The target is an HD domain-containing protein from Streptomyces mirabilis.

Target sequence: MRARRRLAPRPSERRSATPSLHGVLAVVRTHHPDADVSLIQHAHDEAAVWHAGQTRRSGDPFLTHCLAVAAIVTDIGMPPSVICAAVLHDIDDTPCPPGRVAEHFGQEIADLISAVRAAKLAATPPTALNFGVARSLAFKPTREEAVLAIRLADRLHNLRTIAFGAPDQAVPRGP

Starting nanobody, numbered sequentially along the chain: DVQLVESGGGLVQPGGSLRLSCAASESIFRSNLLAWYRQGPGEQRELVAVIYKKGETYYADSVKGRFTISRDNAKNMVYLLMSNLRPEDTAVYYCNRASIGPWGQGTQVTVSS

The two are predicted to dock like this:
Amino acid sequence: MRARRRLAPRPSERRSATPSLHGVLAVVRTHHPDADVSLIQHAHDEAAVWHAGQTRRSGDPFLTHCLAVAAIVTDIGMPPSVICAAVLHDIDDTPCPPGRVAEHFGQEIADLISAVRAAKLAATPPTALNFGVARSLAFKPTREEAVLAIRLADRLHNLRTIAFGAPDQAVPRGP
Amino acid sequence: DVQLVESGGGLVQPGGSLRLSCAASESIFRSNLLAWYRQGPGEQRELVAVIYKKGETYYADSVKGRFTISRDNAKNMVYLLMSNLRPEDTAVYYCNRASIGPWGQGTQVTVSS
């Protein structure tokens, strides 16, 4: 797509470019210069393997969604554990065996993914609580704040993709 | 920067066996998991088998019981032993740590009656 030359893309005609893992890791290093980013690389590799063959209705690989959600939470300064959970937040829609995430990423990340999925399946809109998550350094979200951040990032990306013909994922409810 | 080299493909009759090999760069081999994929004519690339650094495995239902993935950590090699091959196994086979590039050239497996 977009191998053809044209003027600057319109907002609704952007390329099917995935936010890059390299770009995400670069932003992580600015927020958390001492962080070991290998866990995020591993989470990306897991998502890439298990989502193989899954596509969004736009035709993009499903990994595109995973990276977009991760990029959003990274941009607001969330720590690596939350970024990993964002990358993996739809892993239960894949053939990945139960328990594999807990074994490889720890129970904290696995529980966060489960909490995000439970909140999403309950169709509960995010509450109107404003979490000031703009602080980049030393920020440690509560589990509830991390769940909210991932859910908002997920809904934001899904709303962006409605303009391209609806996502395969749950459609956000509201404003 | 060739990071993946697949080999061992060929032409076989139904019921035959092949062993595919994948030489991976050290950085790719340090990944938590590695996988074999395949792409048949006109088809999307699909997951075939997964092996973790610790040796855990997964197989797609279409190949379970017929294919065996293994790894040699000392040599940075991943293998796919394919047994009881069928015409529908005809594809280019790739190994990778991810379902998106960069990809190696792959190795062609052709099962012809």
């Amino acid at each position: 797509m977009r191998a053809r030359r044209r003027l600057a893309p319109r907002p609704s005609e952007r390329r099917s470019a995935t936010p890059s893992l390299h770009g995400v890791l670069a932003v992580v290093r600015t927020h958390h210069p001492d962080a070991d980013v290998s866990l995020i690389q591993h989470a990306h590799d897991e998502a890439a393997v298990w989502h193989a063959g899954q596509t969004r209705r736009s035709g993009d690989p499903f990994l595109t969604h995973c990276l977009a959600v991760a990029a959003i939470v990274t941009d607001i300064g969330m720590p690596p554990s939350v970024i990993c959970a964002a990358v993996l937040h739809d892993i239960d829609d894949t053939p990945c065996p139960p328990g594999r995430v807990a074994e490889h990423f720890g129970q904290e990340i696995a529980d966060l993914i489960s909490a995000v999925r439970a909140a999403k399946l309950a169709a509960t809109p995010p509450t109107a609580l404003n979490f000031g998550v703009a602080r980049s350094l030393a920020f440690k979200p509560t589990r509830e704040e991390a769940v909210l951040a991932i859910r908002l990032a997920d809904r934001l990306h899904n709303l962006r993709t409605i303009a391209f013909g609806a996502p395969d994922q749950a459609v956000p409810r509201g404003p | 920067d060739v990071q993946l080299v697949e080999s061992g493909g060929g032409l076989v009759q139904p019921g035959g066996s092949l062993r595919l090999s994948c030489a991976a760069s050290e950085s790719i081999f340090r990944s938590n998991l590695l996988a074999w994929y395949r792409q048949g004519p006109g088809e999307q690339r699909e997951l075939v088998a997964v092996i973790y650094k610790k040796g855990e495995t997964y197989y797609a239902d279409s190949v379970k019981g017929r294919f065996t993935i293994s790894r040699d950590n000392a040599k940075n090699m991943v293998y796919l032993l394919m047994s009881n091959l069928r015409p529908e196994d005809t594809a280019v086979y790739y190994c990778n740590r991810a379902s998106i590039g960069p990809w190696g050239q792959g190795t062609q497996v052709t099962v012809s009656s």

All structures here are computed, and every verdict on binding is a prediction drawn from a modelled interface rather than a measurement.

The first mutant carried L33V in CDR1 and V50I in CDR2, and its predicted affinity was far lower than that of the starting template. Binder Leu33 had packed against Val49 on a target helix, while binder Val50 only grazed target Val49 and Trp50. The mutant could not be placed reliably. The shorter valine may have fallen short of this hydrophobic patch, or isoleucine may have crowded it.

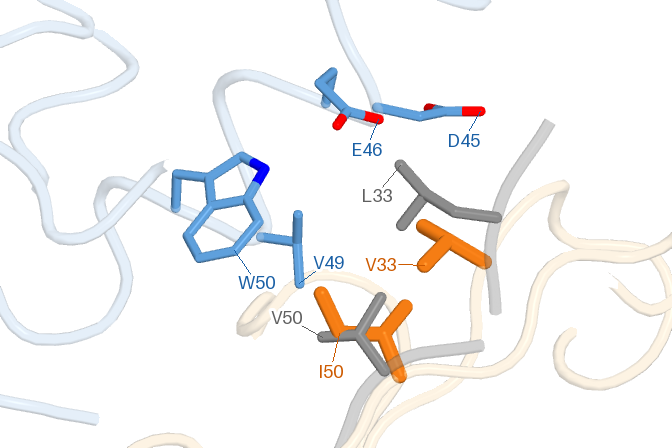
L33V and V50I near target Glu46, Val49 and Trp50, with old side chains in gray, new ones in orange and target residues in blue. Here and below, any dashes link polar atoms that lie close in one sampled model; some don't hold up in repeat predictions, and the text doesn't count them.

Combining L33F with S99T in CDR3 was predicted to be severely damaging. In the template, Ser99 hydrogen-bonded to the backbone of target Ala48 and lay against target Ala52. Threonine keeps the hydroxyl but adds a methyl group, and phenylalanine is bulkier than leucine. No dependable complex emerged, perhaps because one site or both lacked room.

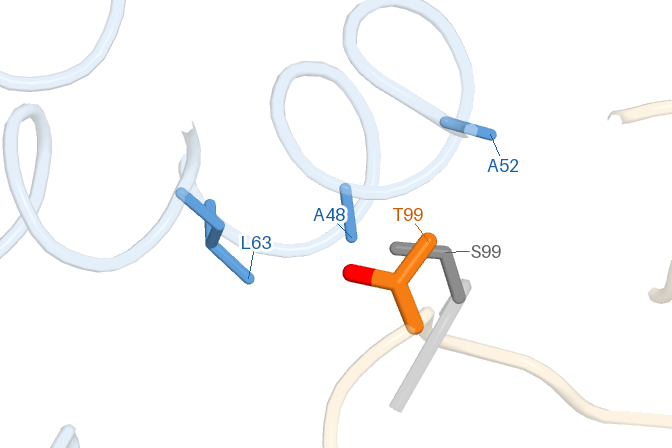
S99T near target Ala48, Ala52 and Leu63.

With L33H and the CDR2 substitution E56S, predicted affinity decreased sharply. Binder Glu56 had sat near the like charge of target Glu103, but it also hydrogen-bonded to target His104. Serine would remove the repulsion and probably the bond too, while histidine would bring a polar ring against target Val49. The binding mode was too uncertain to show which mattered.

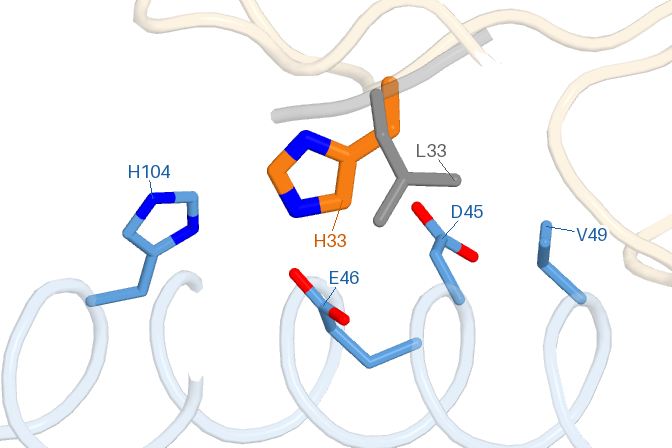
L33H overlaid on the template's pose, near target Asp45, Glu46, Val49 and His104.

Y58N in CDR2, together with S99D, made the modelled interaction much weaker. Binder Tyr58 had rested on target Trp50, offering a broad aromatic surface that asparagine lacks. Aspartate, normally charged, also cannot donate a hydrogen bond to a backbone carbonyl as serine can. Either could explain the absence of a convincing complex.

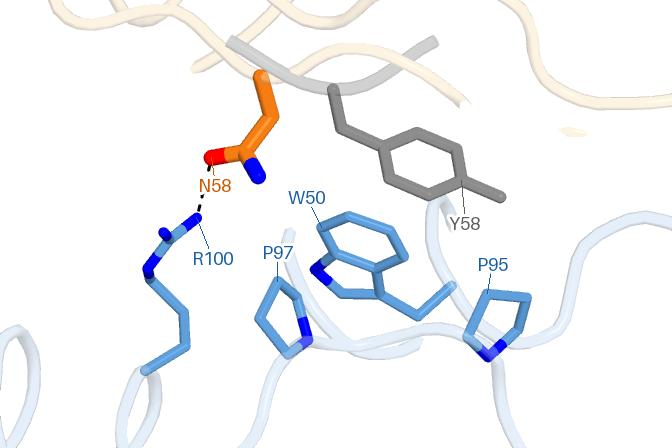
Y58N near target Trp50, Pro95, Pro97 and Arg100.

Next came N32R in CDR1 and Y52R in CDR2, and predicted affinity was far lower. Binder Asn32 had touched target His42. Binder Tyr52 had hydrogen-bonded to target Glu46 and Arg100 and packed against both, as well as His104. Arginine might complement Glu46, but it would lose the ring and bring positive charge near target Arg100. No settled arrangement was found.

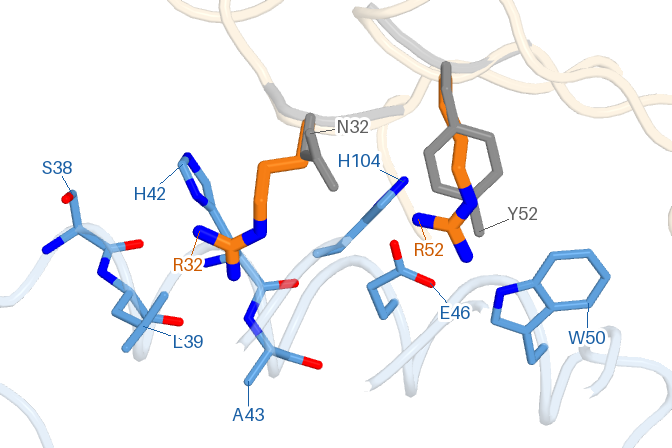
Y52R and N32R overlaid on the template's pose, near target His42, Glu46, Trp50 and His104.

Pairing L33V with Y52R was also predicted to be highly damaging. It shortened the side chain facing target Val49 and replaced the tyrosine linking target Glu46 and Arg100, leaving no trustworthy placement. Each substitution had now fared badly with two different partners, which cast suspicion on both without isolating either.

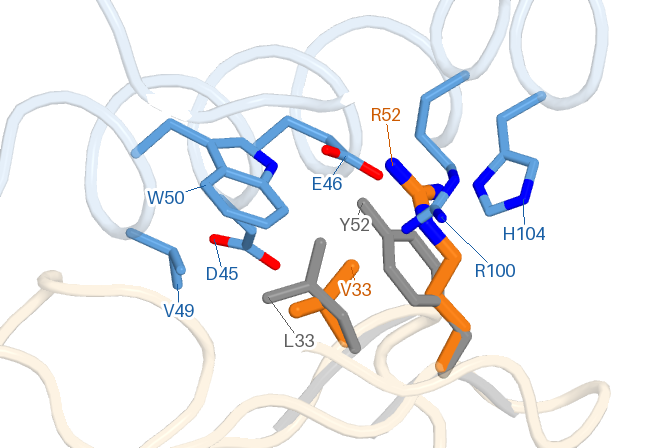
Y52R and L33V overlaid on the template's pose, near target Glu46, Val49, Arg100 and His104.

R30S in CDR1 and I100V in CDR3 increased predicted affinity, and this mutant became the template. Binder position 30 had no lasting contact as either residue. Where binder Ile100 had packed on target Leu63, the smaller valine met Pro61, and binder Tyr58 gained a contact with target Pro97. The nanobody may have settled a little differently, though neither substitution could be credited alone.

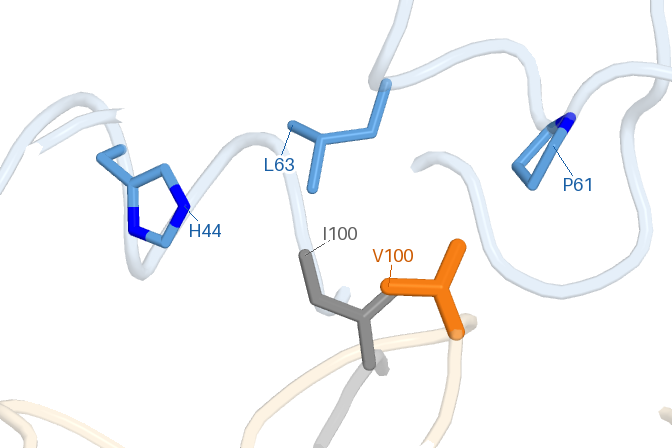
I100V near target His44, Pro61 and Leu63.

On this template, N32S with Y52K weakened the modelled interaction greatly. Binder Asn32 had lain against target His42 and Asp45, with a backbone hydrogen bond to the latter, and serine offers less surface. Lysine could in principle pair with target Glu46, but a flexible cation is probably a poor stand-in for Tyr52 beside target Arg100. The mutant's position remained unresolved.

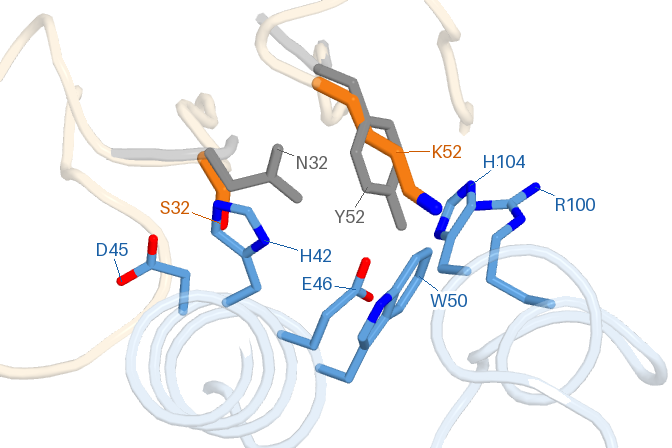
Y52K and N32S overlaid on the template's pose, near target His42, Asp45, Glu46 and Arg100.

For Y52N with V100Y, predicted affinity was much lower. Asparagine can hydrogen-bond, but probably lacks the reach and surface with which binder Tyr52 engaged target Glu46, Arg100 and His104. Meanwhile, a large ring replaced the valine beside target Pro61. Without a reliable complex, lost packing could not be distinguished from added crowding.

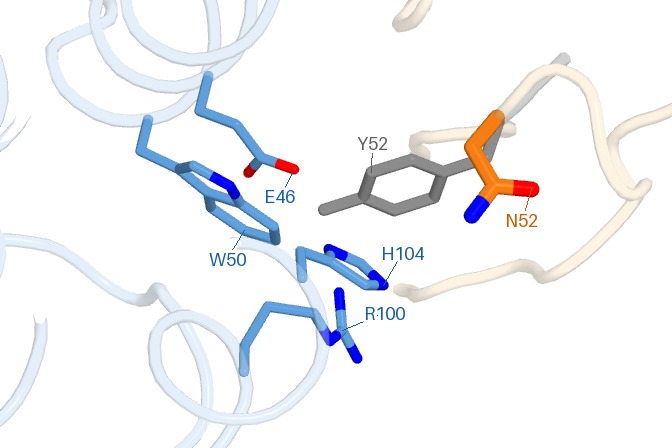
Y52N overlaid on the template's pose, near target Glu46, Trp50, Arg100 and His104.

The adjacent CDR3 substitutions A98V and S99Q brought a steep decrease in predicted affinity. Val98 packed against target Ala48, which binder Ala98 had only brushed. Gln99, however, hardly reached Ala48, losing serine's main-chain and side-chain hydrogen bonds to that backbone and its packing on target Ala52. The added hydrophobic contact apparently could not compensate for this close polar fit.

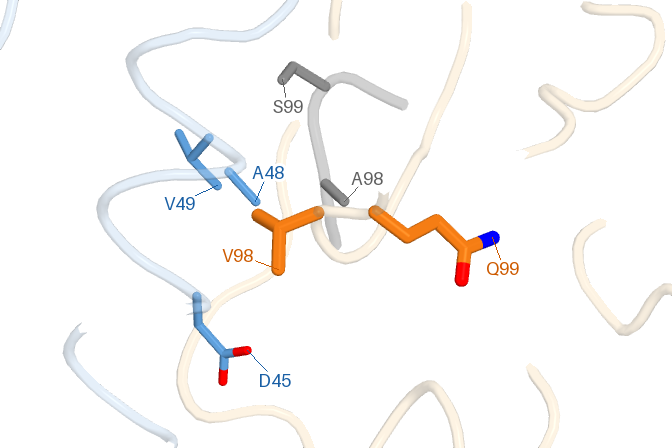
S99Q and A98V near target Asp45, Ala48 and Val49, with the old binder overlaid on the new pose.

N32F with Y52L was predicted to be very damaging. Leucine kept some hydrophobic bulk at binder position 52 but could not reproduce the side-chain hydrogen bonds to target Glu46 and Arg100. Phenylalanine likewise put a nonpolar group beside target His42 and Asp45. No credible binding mode resulted, suggesting that hydrophobicity alone does not suit this polar surface.

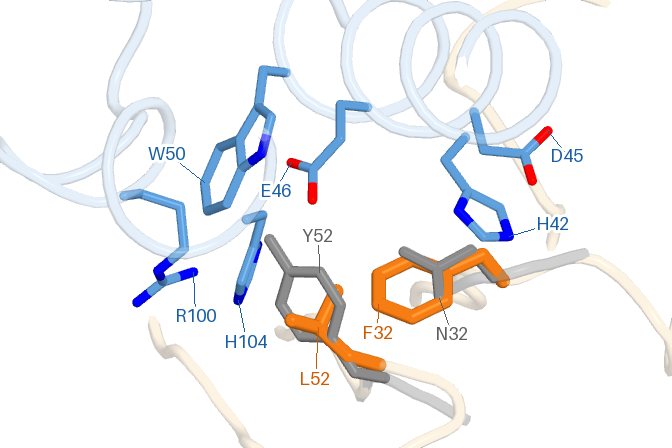
Y52L and N32F overlaid on the template's pose, near target His42, Glu46, Arg100 and His104.

The modelled interaction became far weaker with L33N and S99A. In this template, Leu33 packed along target Asp45, Glu46 and Val49, a job less suited to polar asparagine. Alanine should fit where binder Ser99 did, but it lacks the hydroxyl that bonded to target Ala48. The complex was poorly defined, so these explanations remained inferences.

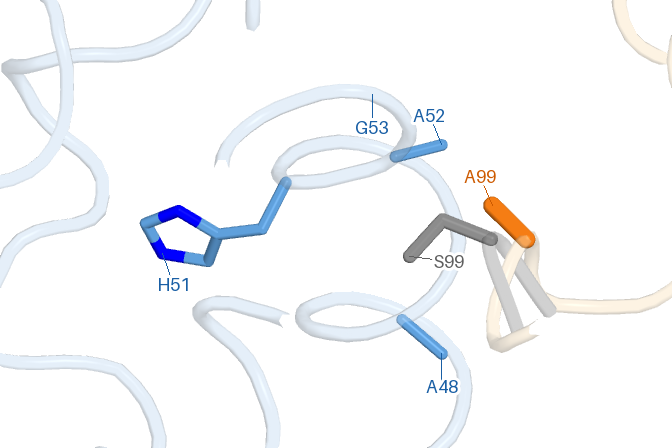
S99A near target Ala48, His51, Ala52 and Gly53.

Combining L33G with A98V left predicted affinity far lower. Glycine removed the whole side chain that had covered target Val49 and may have loosened CDR1. Any packing that binder Val98 could offer target Ala48 was insufficient to give a dependable placement, even with binder Ser99 intact.

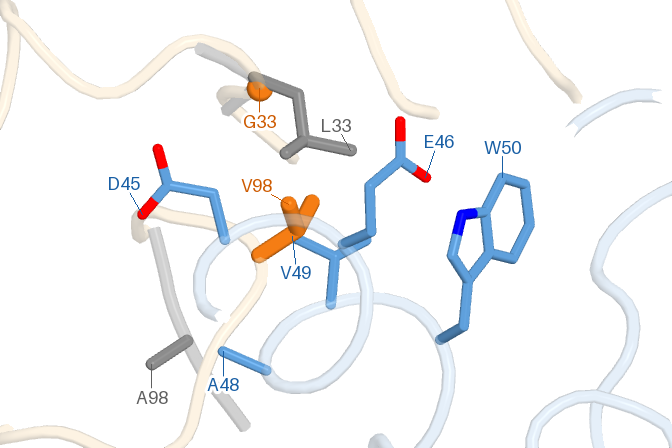
A98V and L33G overlaid on the template's pose, near target Asp45, Glu46, Ala48 and Val49.

The CDR1 pair S31R and N32Y was predicted to be advantageous, and both passed into the template. Binder Ser31 had by then only skimmed target Asp45, whereas arginine formed a salt bridge with it. Tyr32 gave up asparagine's contacts with Asp45 but stayed against target His42, packed on Glu46 and hydrogen-bonded to Glu46 and His104. A ring tipped with a hydroxyl plausibly suits these polar side chains, although the salt bridge may have shared the credit. Binder Val50 lost its packing on target Trp50.

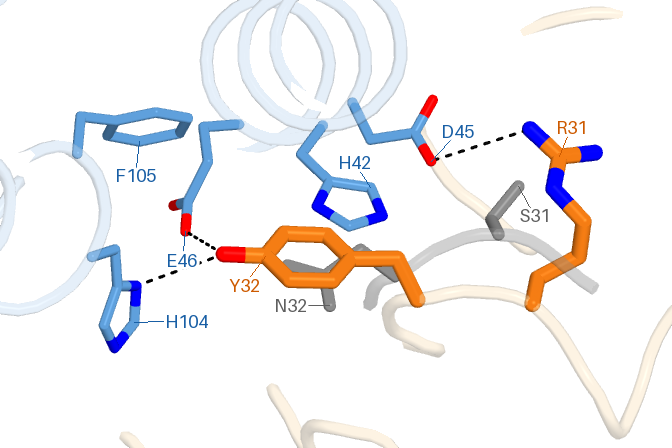
N32Y and S31R near target His42, Asp45, Glu46 and His104.

R31S, a reversion, came with K53L in CDR2, and predicted affinity increased, making this the new template. The salt bridge from binder position 31 disappeared, but binder Arg97 in CDR3 now paired with target Asp45. Arg31 was therefore dispensable here, perhaps because another arginine could serve the same carboxylate. Neither Lys53 nor Leu53 touched the target consistently, so the contacts did not explain any contribution from that position.

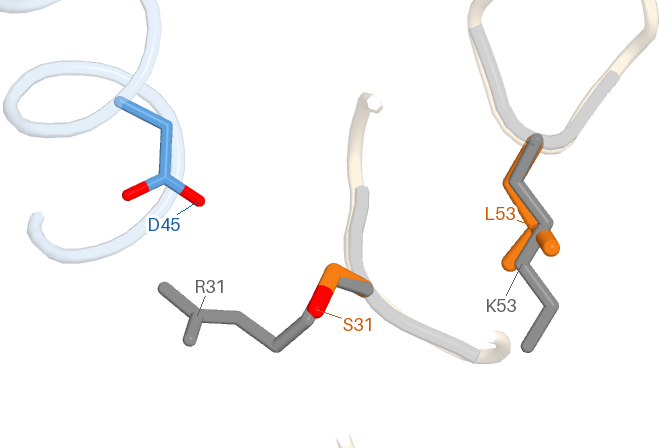
R31S and K53L, shown with target Asp45.

Y32H with S99N made the modelled interaction much weaker. Binder His32 packed on target His42, Glu46 and His104 and kept the hydrogen bond to Glu46, but lost the one to His104. Binder Asn99 stayed against target Ala52 without bonding to the Ala48 backbone. Binder Leu33 also left target Asp45, and the template's salt bridge between binder Glu56 and target Arg100 broke. Packing at the substituted positions survived, so the missing polar contacts were a likely cause.

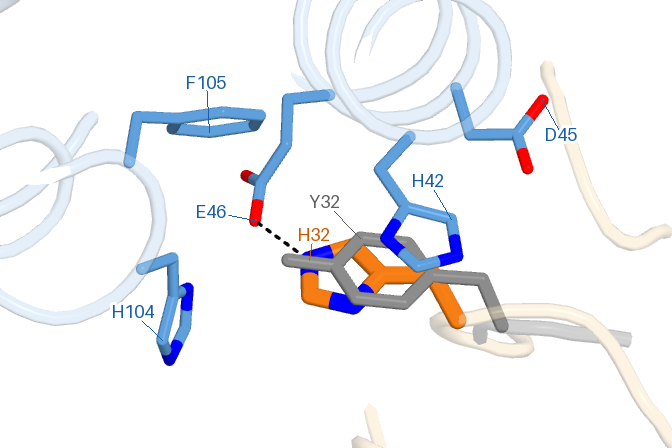
Y32H near target His42, Asp45, Glu46 and His104.

The best design was thus the template formed by R31S and K53L, which differed from the start by R30S, N32Y, K53L and I100V. Its interface was modelled with confidence, and its predicted affinity was far higher than the starting nanobody's.

Final sequence: DVQLVESGGGLVQPGGSLRLSCAASESIFSSYLLAWYRQGPGEQRELVAVIYLKGETYYADSVKGRFTISRDNAKNMVYLLMSNLRPEDTAVYYCNRASVGPWGQGTQVTVSS

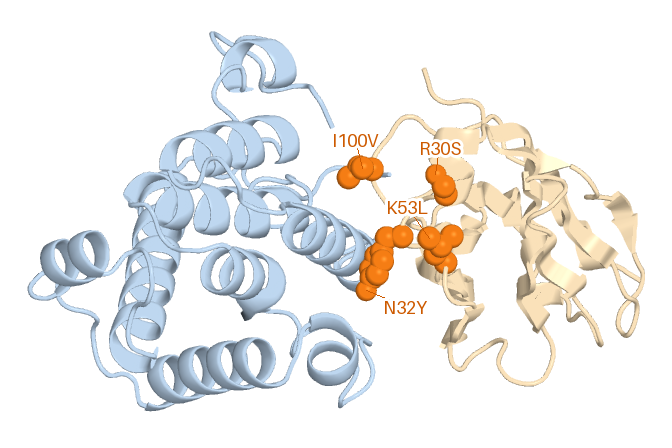
The final complex, with the target in pale blue, the binder in pale orange and side chains that differ from the start as orange spheres.

Against this target, the predictions favored binder tyrosines at positions 32 and 52, each providing both a packing ring and a hydrogen-bonding hydroxyl. They converged on target Glu46 and His104, with Tyr32 also covering His42 and Tyr52 engaging Arg100. The hydrophobic patch at target Val49 and Trp50 was served by binder Leu33, framework Leu47 and aromatic Tyr58, which also reached target Pro97. Binder position 99 appeared to need a small hydrogen-bond donor, serine, for the backbone of target Ala48, while it and framework Tyr37 packed on target Ala52. The favored charge pairs were binder Arg97 with target Asp45 and binder Glu56 with target Arg100, despite the nearby target Glu103.

The predictions argued against replacing binder Leu33, Tyr52 or Ser99, since every mutant that did so fared far worse, even with conservative choices. They gave thinner warnings about removing Glu56 or Tyr58 and about adding bulk at binder positions 50, 98 and 100, while positions 30, 31 and 53 looked more permissive. Because substitutions always came in pairs, these preferences rest on recurring patterns and modelled contacts rather than on isolated effects.